Engineer: What is the target?

Analyst: It is bacterial uL29, a protein of the large ribosomal subunit. The site is mostly helical, combining a stretch near the start of the chain with another near the end. All structures and binding effects here are computed predictions, not experimental findings.

Engineer: The target sequence is: MDMTEIRQFNIEELLSKLKETRKEHMDLRFKKASMQLSDTTQIKKIKKDIARLETRLTELRFLKGDNDDASK

The starting binder, a nanobody, is: QVQLQESGGGLVQPGGSLRLSCAASGSVSSIITMGWYRQPPGKQREWVATISRRGRTMYADSVKGRFAISRDNAKNTVYLQMNDLKPEDTAVYYCNAISETSNSWGQGTQVTVSS

The predicted pose of the binder on its target:
């Protein structure tokens, strides 16, 4: 998932996507622990996706609050 | 519930300039950011620039120093001033608006940079 795709989510979608992606991360870690994961680069990719989603959510929440301050 | 209408696209020579406009209507008070994306021929859509209601701007590295995003809050309109245009800037340009619960897109305007 790249940043162009992530920038298109609204706050509600970001929260939903984070929940799904965090569950996927847990599932991949279980597969690795049970020697069922042949491509371990998937864990690195999913961790990067989570970090990007969290960063974008923080950004949108900041900009929403910043807009309110500007109206004062 | 936000409607977006782009305009200002066209054919321009390399090194030329164009100004795109995006007028927003509907639930405009809920918009957190507006911005521009583009889809070059045969490629995936890519982010270009974003502006907040307060006027905070962000740009993709490929357009920094050449493009300028601005807004007129009274008209609920966002502009993209595109300078020093290159053939690689050829794309359909889409306006986008993000709110807490919605994501809205215009239909796009074609920009073609060719000699």
């Amino acid at each position: 998932m790249d940043m162009t795709e992530i920038r298109q989510f609204n706050i509600e979608e970001l929260l939903s996507k984070l929940k799904e992606t965090r569950k996927e991360h847990m599932d991949l870690r279980f597969k690795k622990a049970s020697m069922q994961l042949s491509d371990t680069t998937q864990i690195k990719k999913i961790k990067k996706d989570i970090a990007r989603l969290e960063t974008r959510l923080t950004e949108l929440r900041f900009l929403k609050g910043d807009n309110d301050d500007a109206s004062k | 519930q936000v409607q977006l209408q782009e305009s200002g696209g066209g054919l321009v020579q390399p090194g030329g300039s164009l100004r795109l406009s995006c007028a927003a209507s509907g639930s405009v008070s809920s918009i957190i950011t507006m911005g521009w994306y583009r889809q070059p021929p045969g490629k995936q859509r890519e982010w270009v620039a974003t502006i907040s209601r307060r006027g905070r701007t962000m740009y993709a590295d490929s357009v920094k120093g050449r493009f300028a995003i601005s807004r007129d809050n009274a008209k609920n309109t966002v502009y993209l001033q595109m300078n020093d245009l290159k053939p690689e800037d050829t794309a359909v340009y889409y306006c986008n608006a993000i709110s807490e619960t919605s994501n809205s897109w215009g239909q796009g305007t074609q920009v073609t940079v060719s000699s």

How does it sit?

Analyst: Numbering each chain sequentially, CDR1 and CDR2 face the target's Phe62 to Ala70, while CDR3 runs along its Gln8 to Glu12. Framework residues Tyr37, Trp47 and Trp105 cover the target's Thr4, Arg7 and Gln8. This is our working design until something surpasses it.

Engineer: Take binder mutations Ile32 to Glu and Ile98 to Val. Ile32 rests against the target's Ile11, Leu63 and Lys64, its backbone hydrogen-bonding to Asn67. Ile98 contacts the target's Gln8, Asn10 and Leu60. The variant and the working design are predicted to bind about equally: true or false?

Analyst: False; predicted binding is far worse, with no reliable pose. A charge among hydrophobic side chains is probably costly, though shortening Ile98 may contribute.

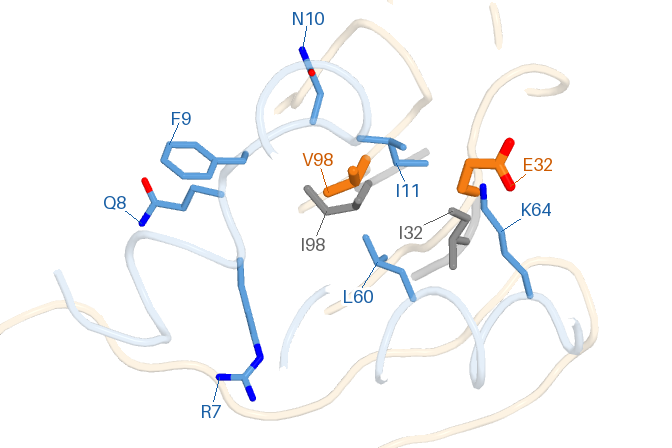
Ile32 to Glu and Ile98 to Val near target Gln8, Ile11 and Leu60, with old side chains gray, new ones orange and target residues blue. Each close-up shows one of several predicted models, with close polar atoms joined by dashes; some don't hold up in repeat predictions, and the text doesn't count them.

Engineer: With Ile32 to Tyr and Thr101 to Leu, is the binder expected to hold more firmly? Thr101's backbone hydrogen-bonds to target Asn10.

Analyst: No, far less firmly in the prediction, and its placement is uncertain. Tyrosine may not fit where isoleucine did, but Leu101 could share the blame.

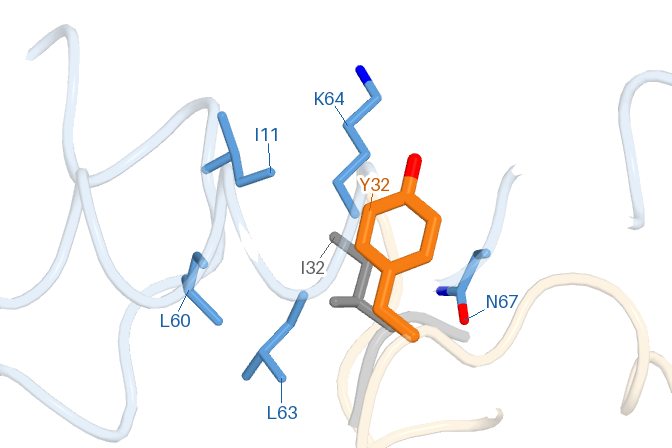
Ile32 to Tyr beside target Ile11, Leu63 and Lys64.

Engineer: Ser52 grazes the target's Leu63 and Asn67, and Asn103 hydrogen-bonds to the backbone of its Gln8. Is Ser52 to Gln with Asn103 to Tyr predicted to bind less well?

Analyst: Yes, predicted binding is much weaker, without a dependable pose. Both residues grow, which could crowd the interface or sacrifice that hydrogen bond.

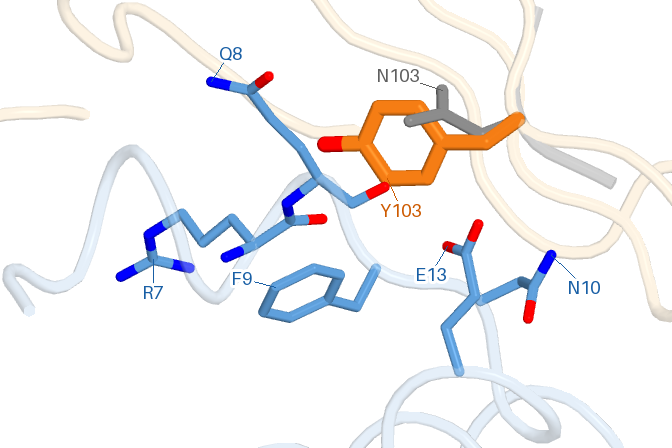
Asn103 to Tyr, overlaid on the earlier design's pose, near target Gln8 and Asn10.

Engineer: Is Arg56 to His with Glu100 to Tyr an improvement? Arg56 leans on target Phe62. Glu100 pairs backbone to backbone with target Ile11 and Glu12, contacts Ile11 and forms a salt bridge with Lys64.

Analyst: No, a predicted step backward. Tyr100 keeps the backbone pairing but loses the bridge, and His56 only brushes target Leu63. Binder Ile32 and Arg53 lose their hydrogen bonds to Asn67, suggesting a shifted fit.

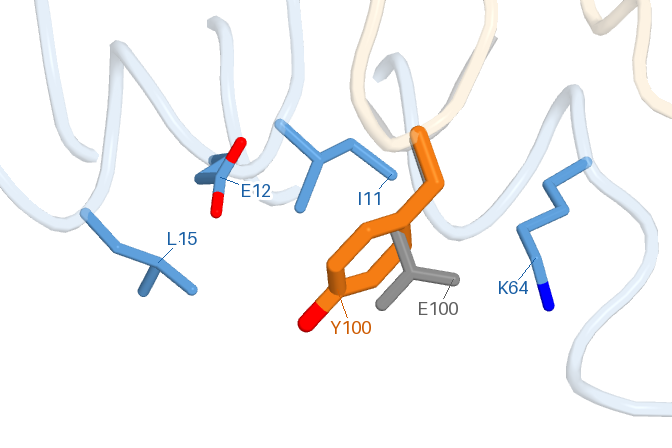
Glu100 to Tyr near target Ile11, Glu12 and Lys64.

Engineer: Arg54 forms a salt bridge with target Asp66 and touches Ala70. Is Arg54 to Lys with Ile32 to Gly an upgrade?

Analyst: No, a large predicted downgrade, with no settled pose. Lysine preserves the charge, so the likelier cause is glycine leaving the target's Ile11 and Leu63 uncovered.

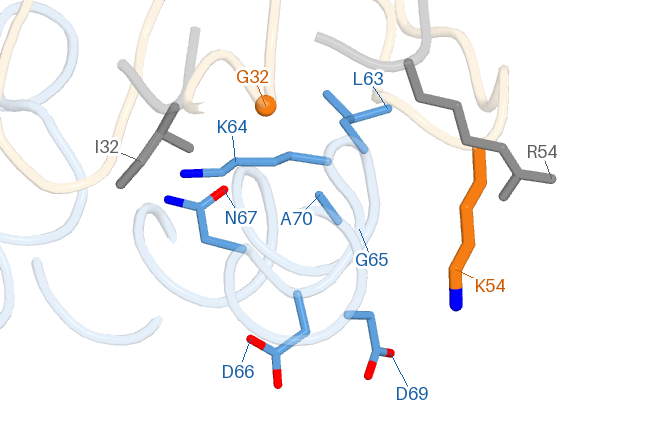
Ile32 to Gly and Arg54 to Lys near target Leu63, Asp66 and Asn67.

Engineer: Ile32 and Glu100 both touch the target's Ile11 and Lys64. If built, would Ile32 to Tyr with Glu100 to Gln beat the working design?

Analyst: Probably not; it is predicted to fall far short, with no trustworthy placement. Tyr32 again looks suspect, though glutamine also removes the charge facing Lys64.

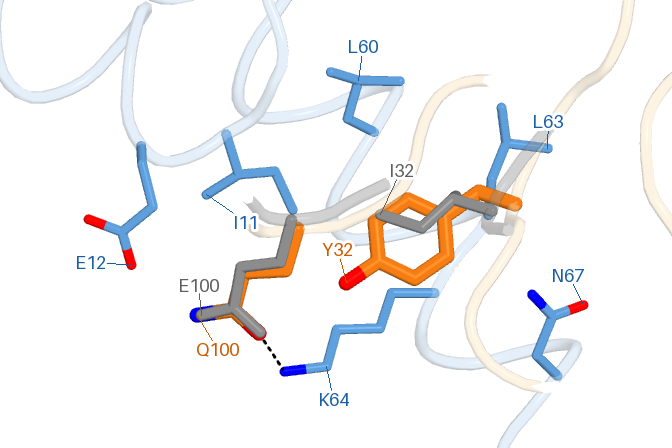
Ile32 to Tyr and Glu100 to Gln near target Ile11 and Lys64.

Engineer: Thr33 lightly touches the target's Arg56, Leu60 and Leu63. Thr33 to Phe with Asn103 to Tyr, at the Gln8 contact, leaves predicted binding about equal: true or false?

Analyst: False; modelled binding is far worse and the pose is unresolved. Either ring may be too bulky, and Tyr103 has now featured in two large setbacks.

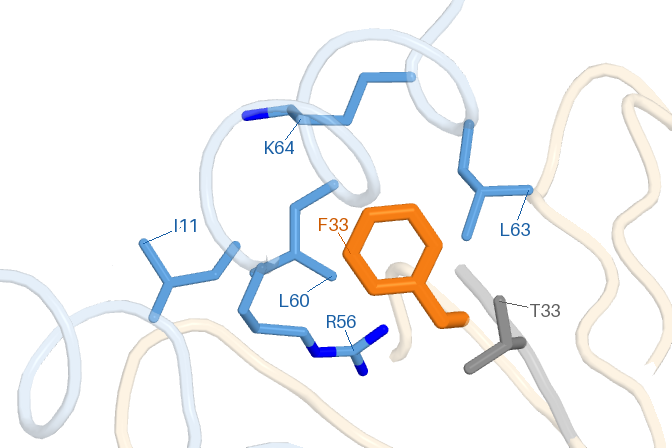
Thr33 to Phe near target Arg56, Leu60 and Leu63.

Engineer: Is Ile31 to Met with Ile32 to Arg expected to grip more firmly? Ile31 only skims target Asn67, next to Ile32's hydrophobic contacts.

Analyst: No, the predicted grip is far weaker, with no clear pose. Arginine plausibly suits neither the hydrophobic patch nor the positive target Lys64.

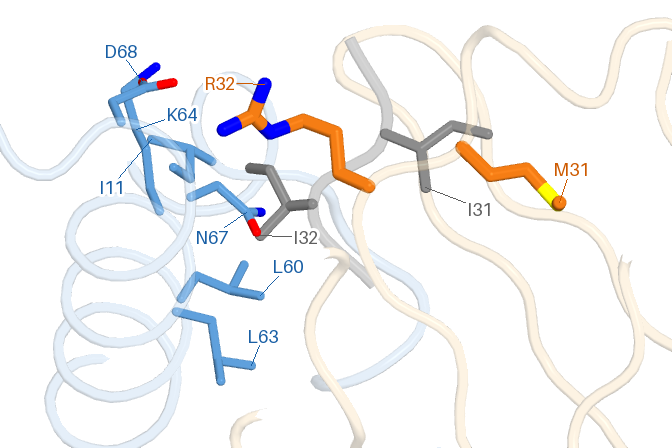
Ile31 to Met and Ile32 to Arg near target Leu63, Lys64 and Asn67.

Engineer: Does predicted binding drop with Arg56 to Lys, at the Phe62 contact, and Ser99 to Asn? Ser99 grazes the target's Asn10 and Ile11.

Analyst: Yes, the variant is predicted to bind less well. Asn99 stays marginal, Lys56 finds no steady partner, and binder Arg53 loses its hydrogen bond to Asn67. Arginine's flat tip may suit the aromatic ring better than lysine's amine.

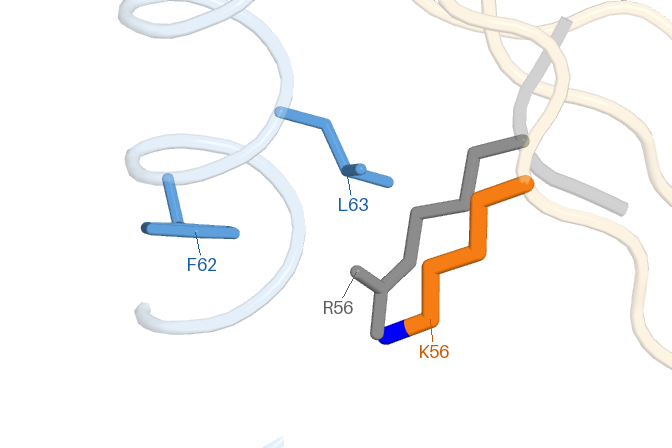
Arg56 to Lys near target Phe62 and Leu63.

Engineer: Does Thr33 to Val with Ser102 to Gly improve things? Thr33 makes only light contact around target Leu63, as Ser102 does with Asn10.

Analyst: Yes, a predicted improvement, so both mutations enter the working design. Val33 settles against Leu63 while Gly102 stays peripheral. Binder Thr101 gains contact with Glu12, and Ile98 leaves Leu60. Trading a hydroxyl for a methyl plausibly suits leucine, though glycine may also help.

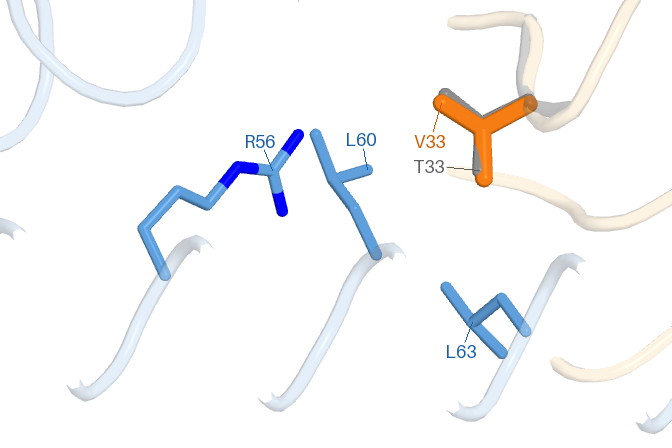
Thr33 to Val near target Leu60 and Leu63.

Engineer: Arg54 now rests on target Asp66, and Ile98 on Gln8 and Asn10. Is Arg54 to Lys with Ile98 to Val an upgrade?

Analyst: No, a predicted downgrade. Lys54 forms a salt bridge with Asp66 and reaches Ala70, but Val98 loses Gln8. That lost packing may outweigh the bridge.

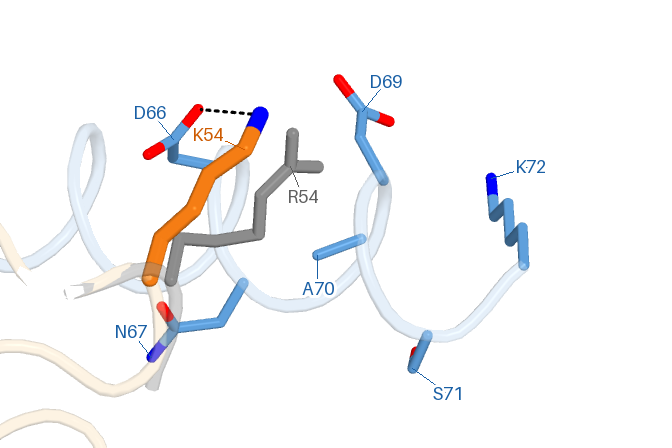
Arg54 to Lys near target Asp66 and Ala70.

Engineer: Would Arg54 to Ala with Gly102 to Tyr beat the working design? Those residues respectively contact target Asp66 and skim Asn10.

Analyst: Most likely, yes, by the prediction, and both carry forward. Ala54 still touches Asp66, and its backbone hydrogen-bonds to Asn67. Tyr102 hardly engages the target. Binder Val33 loses its Leu63 packing and Glu100 its salt bridge, so the contacts explain the gain only partly.

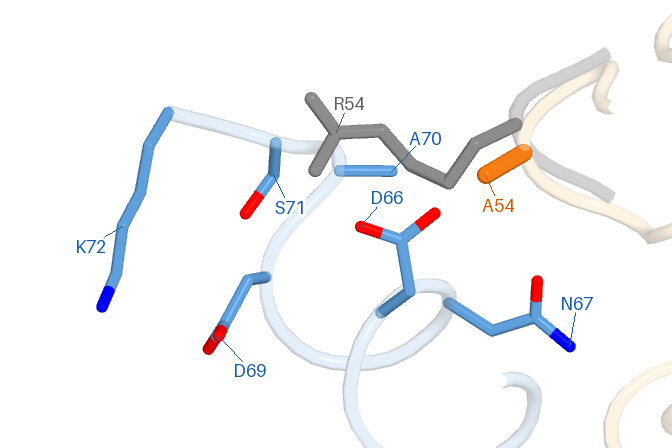
Arg54 to Ala near target Asp66 and Asn67.

Engineer: Now Ala54 to Arg, at that Asp66 and Asn67 contact, with Glu100 to Asp. Glu100 retains its backbone pairing and its packing on target Ile11. About equal predicted binding: true or false?

Analyst: False; predicted binding is worse. Arg54 forms a salt bridge with Asp66, and Asp100 with Lys64, but the Ile11 packing disappears. Perhaps aspartate is too short; added charge pairs evidently guarantee nothing.

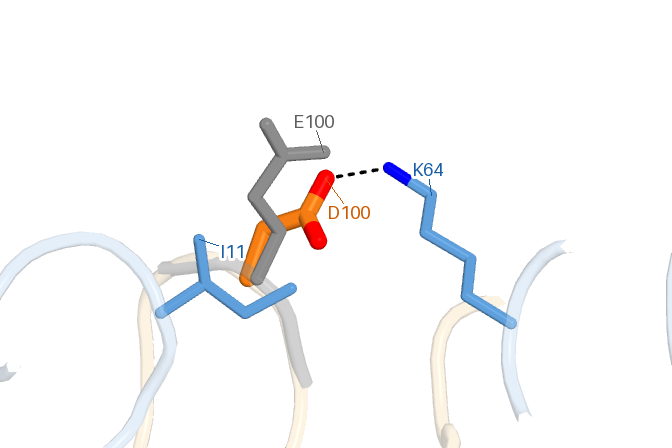
Glu100 to Asp near target Ile11 and Lys64.

Engineer: Would Ile31 to Tyr with Glu100 to Tyr be expected to hold more firmly? Ile31 grazes target Asn67, while Glu100 lies along Ile11 and Glu12.

Analyst: No, far less firmly as modelled. Tyr31 makes no stable contact. Tyr100 keeps the backbone pairing, but binder Ile32 leaves Leu63, and it and Arg53 lose their Asn67 hydrogen bonds. Those bonds also vanished with the earlier Tyr100, suggesting that the ring displaces the binder.

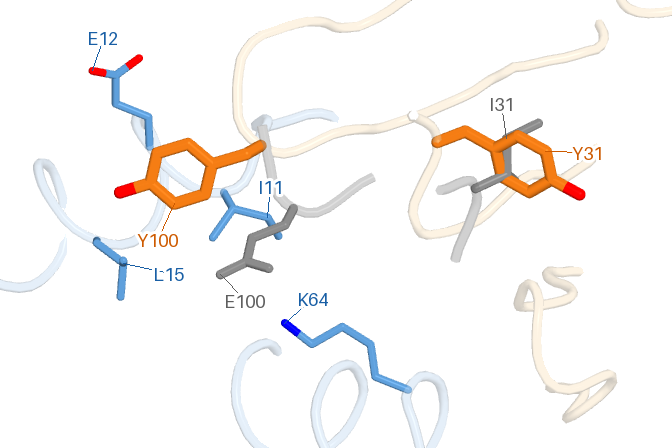
Ile31 to Tyr and Glu100 to Tyr, with target Ile11, Glu12 and Lys64.

Engineer: At the Asp66 and Ile11 contacts again, is Ala54 to Pro with Glu100 to Lys predicted to bind less well?

Analyst: Yes, computed binding is far weaker. Lys100 keeps the backbone pairing but packs against Glu12 instead of Ile11. Binder residues 32, 53 and 54 all lose their Asn67 hydrogen bonds. Proline's missing amide hydrogen, or repulsion from target Lys64, could be responsible.

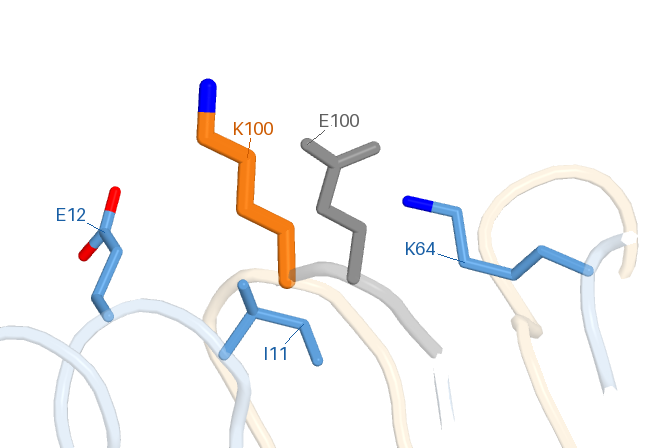
Glu100 to Lys near target Ile11, Glu12 and Lys64.

Engineer: Arg56 now contacts the target's Phe62 and Leu63 and forms a salt bridge with Asp66. Thr101 bonds to Asn10 and touches Glu12. Is Arg56 to Tyr with Thr101 to Tyr an improvement?

Analyst: No, a large predicted step backward. Tyr101 preserves threonine's contacts, whereas Tyr56 merely touches Asp66, and binder Ala54 loses that contact. Losing arginine's combined packing and charge seems the likelier cause.

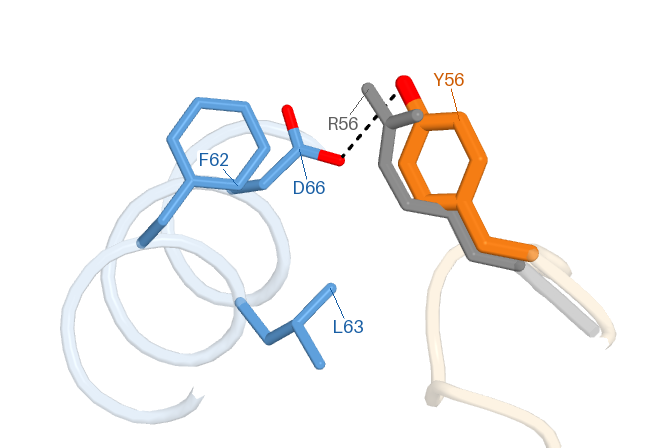
Arg56 to Tyr near target Phe62, Leu63 and Asp66.

Engineer: Is Arg56 to Lys with Ile98 to Phe an upgrade? That alters the contacts with target Phe62 and Asp66, and with Gln8 and Asn10.

Analyst: No, a steep predicted downgrade, without a credible pose. Lys56 was already suspect, and phenylalanine may overfill isoleucine's space.

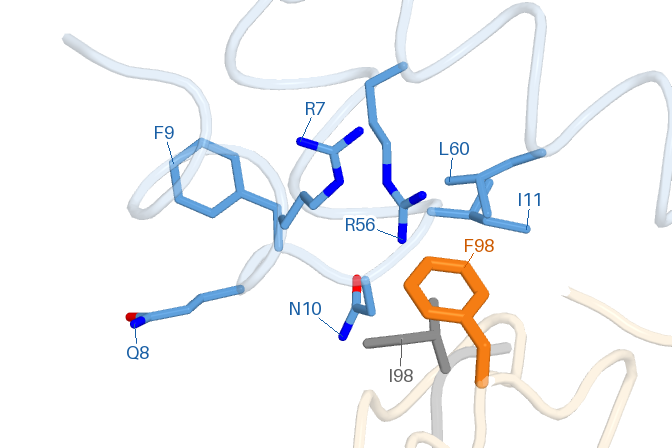
Ile98 to Phe near target Gln8, Phe9 and Asn10.

Engineer: Arg53 touches target Asn67, bonds to it through the backbone and forms a salt bridge with Asp68. Ile31 skims Asn67. Would Ile31 to Lys with Arg53 to Lys come out ahead?

Analyst: Probably not; it is predicted to trail badly, and no pose is convincing. The cause is unclear, though Lys31 might be repelled by target Lys64.

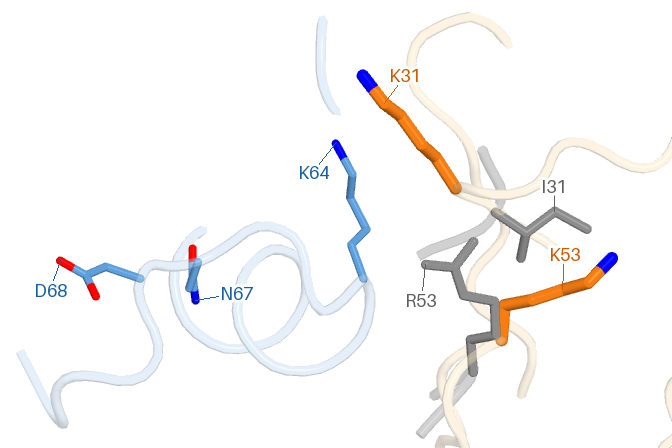
Ile31 to Lys and Arg53 to Lys near target Lys64, Asn67 and Asp68.

Engineer: Consider Arg53 to Gly, at the same contacts, with Met58 to Glu. Met58 brushes the target's Glu59 and Leu63. About equal predicted binding: true or false?

Analyst: False; predicted binding is better, and both mutations stay. Gly53 gives up Asp68 but keeps the backbone bond to Asn67. Glu58 forms a salt bridge with target Arg7, which may outweigh its closeness to the like-charged Glu59 and binder Arg56's reduced packing. Neither mutation can take sole credit.

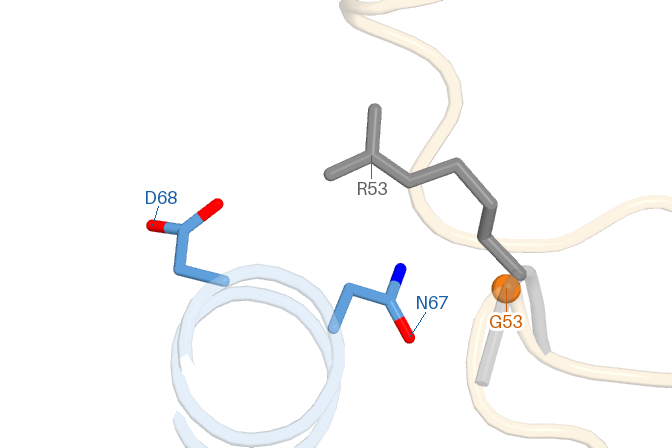
Arg53 to Gly near target Asn67 and Asp68.

Engineer: Which design is best overall?

Analyst: That one, carrying Val33, Gly53, Ala54, Glu58 and Tyr102. It has a confidently modelled interface and is predicted to bind far better than the start. Its sequence is: QVQLQESGGGLVQPGGSLRLSCAASGSVSSIIVMGWYRQPPGKQREWVATISGAGRTEYADSVKGRFAISRDNAKNTVYLQMNDLKPEDTAVYYCNAISETYNSWGQGTQVTVSS

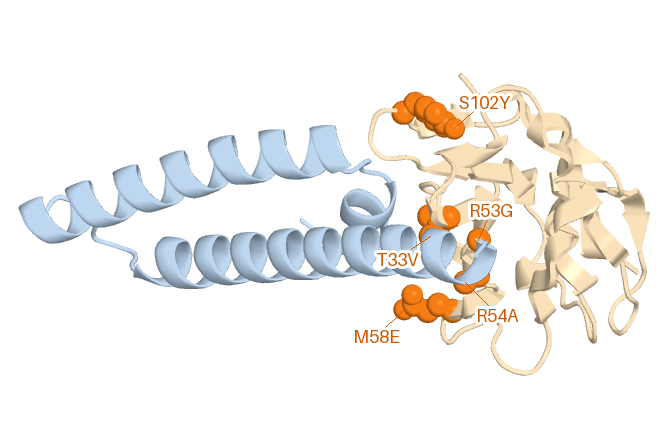
The final complex, with the target pale blue, the binder pale orange and side chains that differ from the start as orange spheres.

Engineer: What does this target want from a binder?

Analyst: The predictions favor branched hydrophobic residues: Ile32 against the target's Ile11 and Leu63, and Ile98 along its Gln8 to Asn10. They favor Arg56 spanning target Phe62 and Asp66, Glu100 beside Ile11, and Asn103 bonding to Gln8, supported by the framework aromatics.

Backbone hydrogen bonds recur, from binder positions 100 and 101 to target residues 10 to 12, and from 32, 53 and 54 to Asn67. Gly53 and Ala54 suffice there, alongside Val33 and an acidic residue 58 facing target Arg7.

Every mutation came with a partner, so individual preferences remain inferences. Still, the predictions argue against replacing Ile32 or Arg56, resizing Ile98, putting rings at 33, 100 or 103, and adding salt bridges at the expense of packing.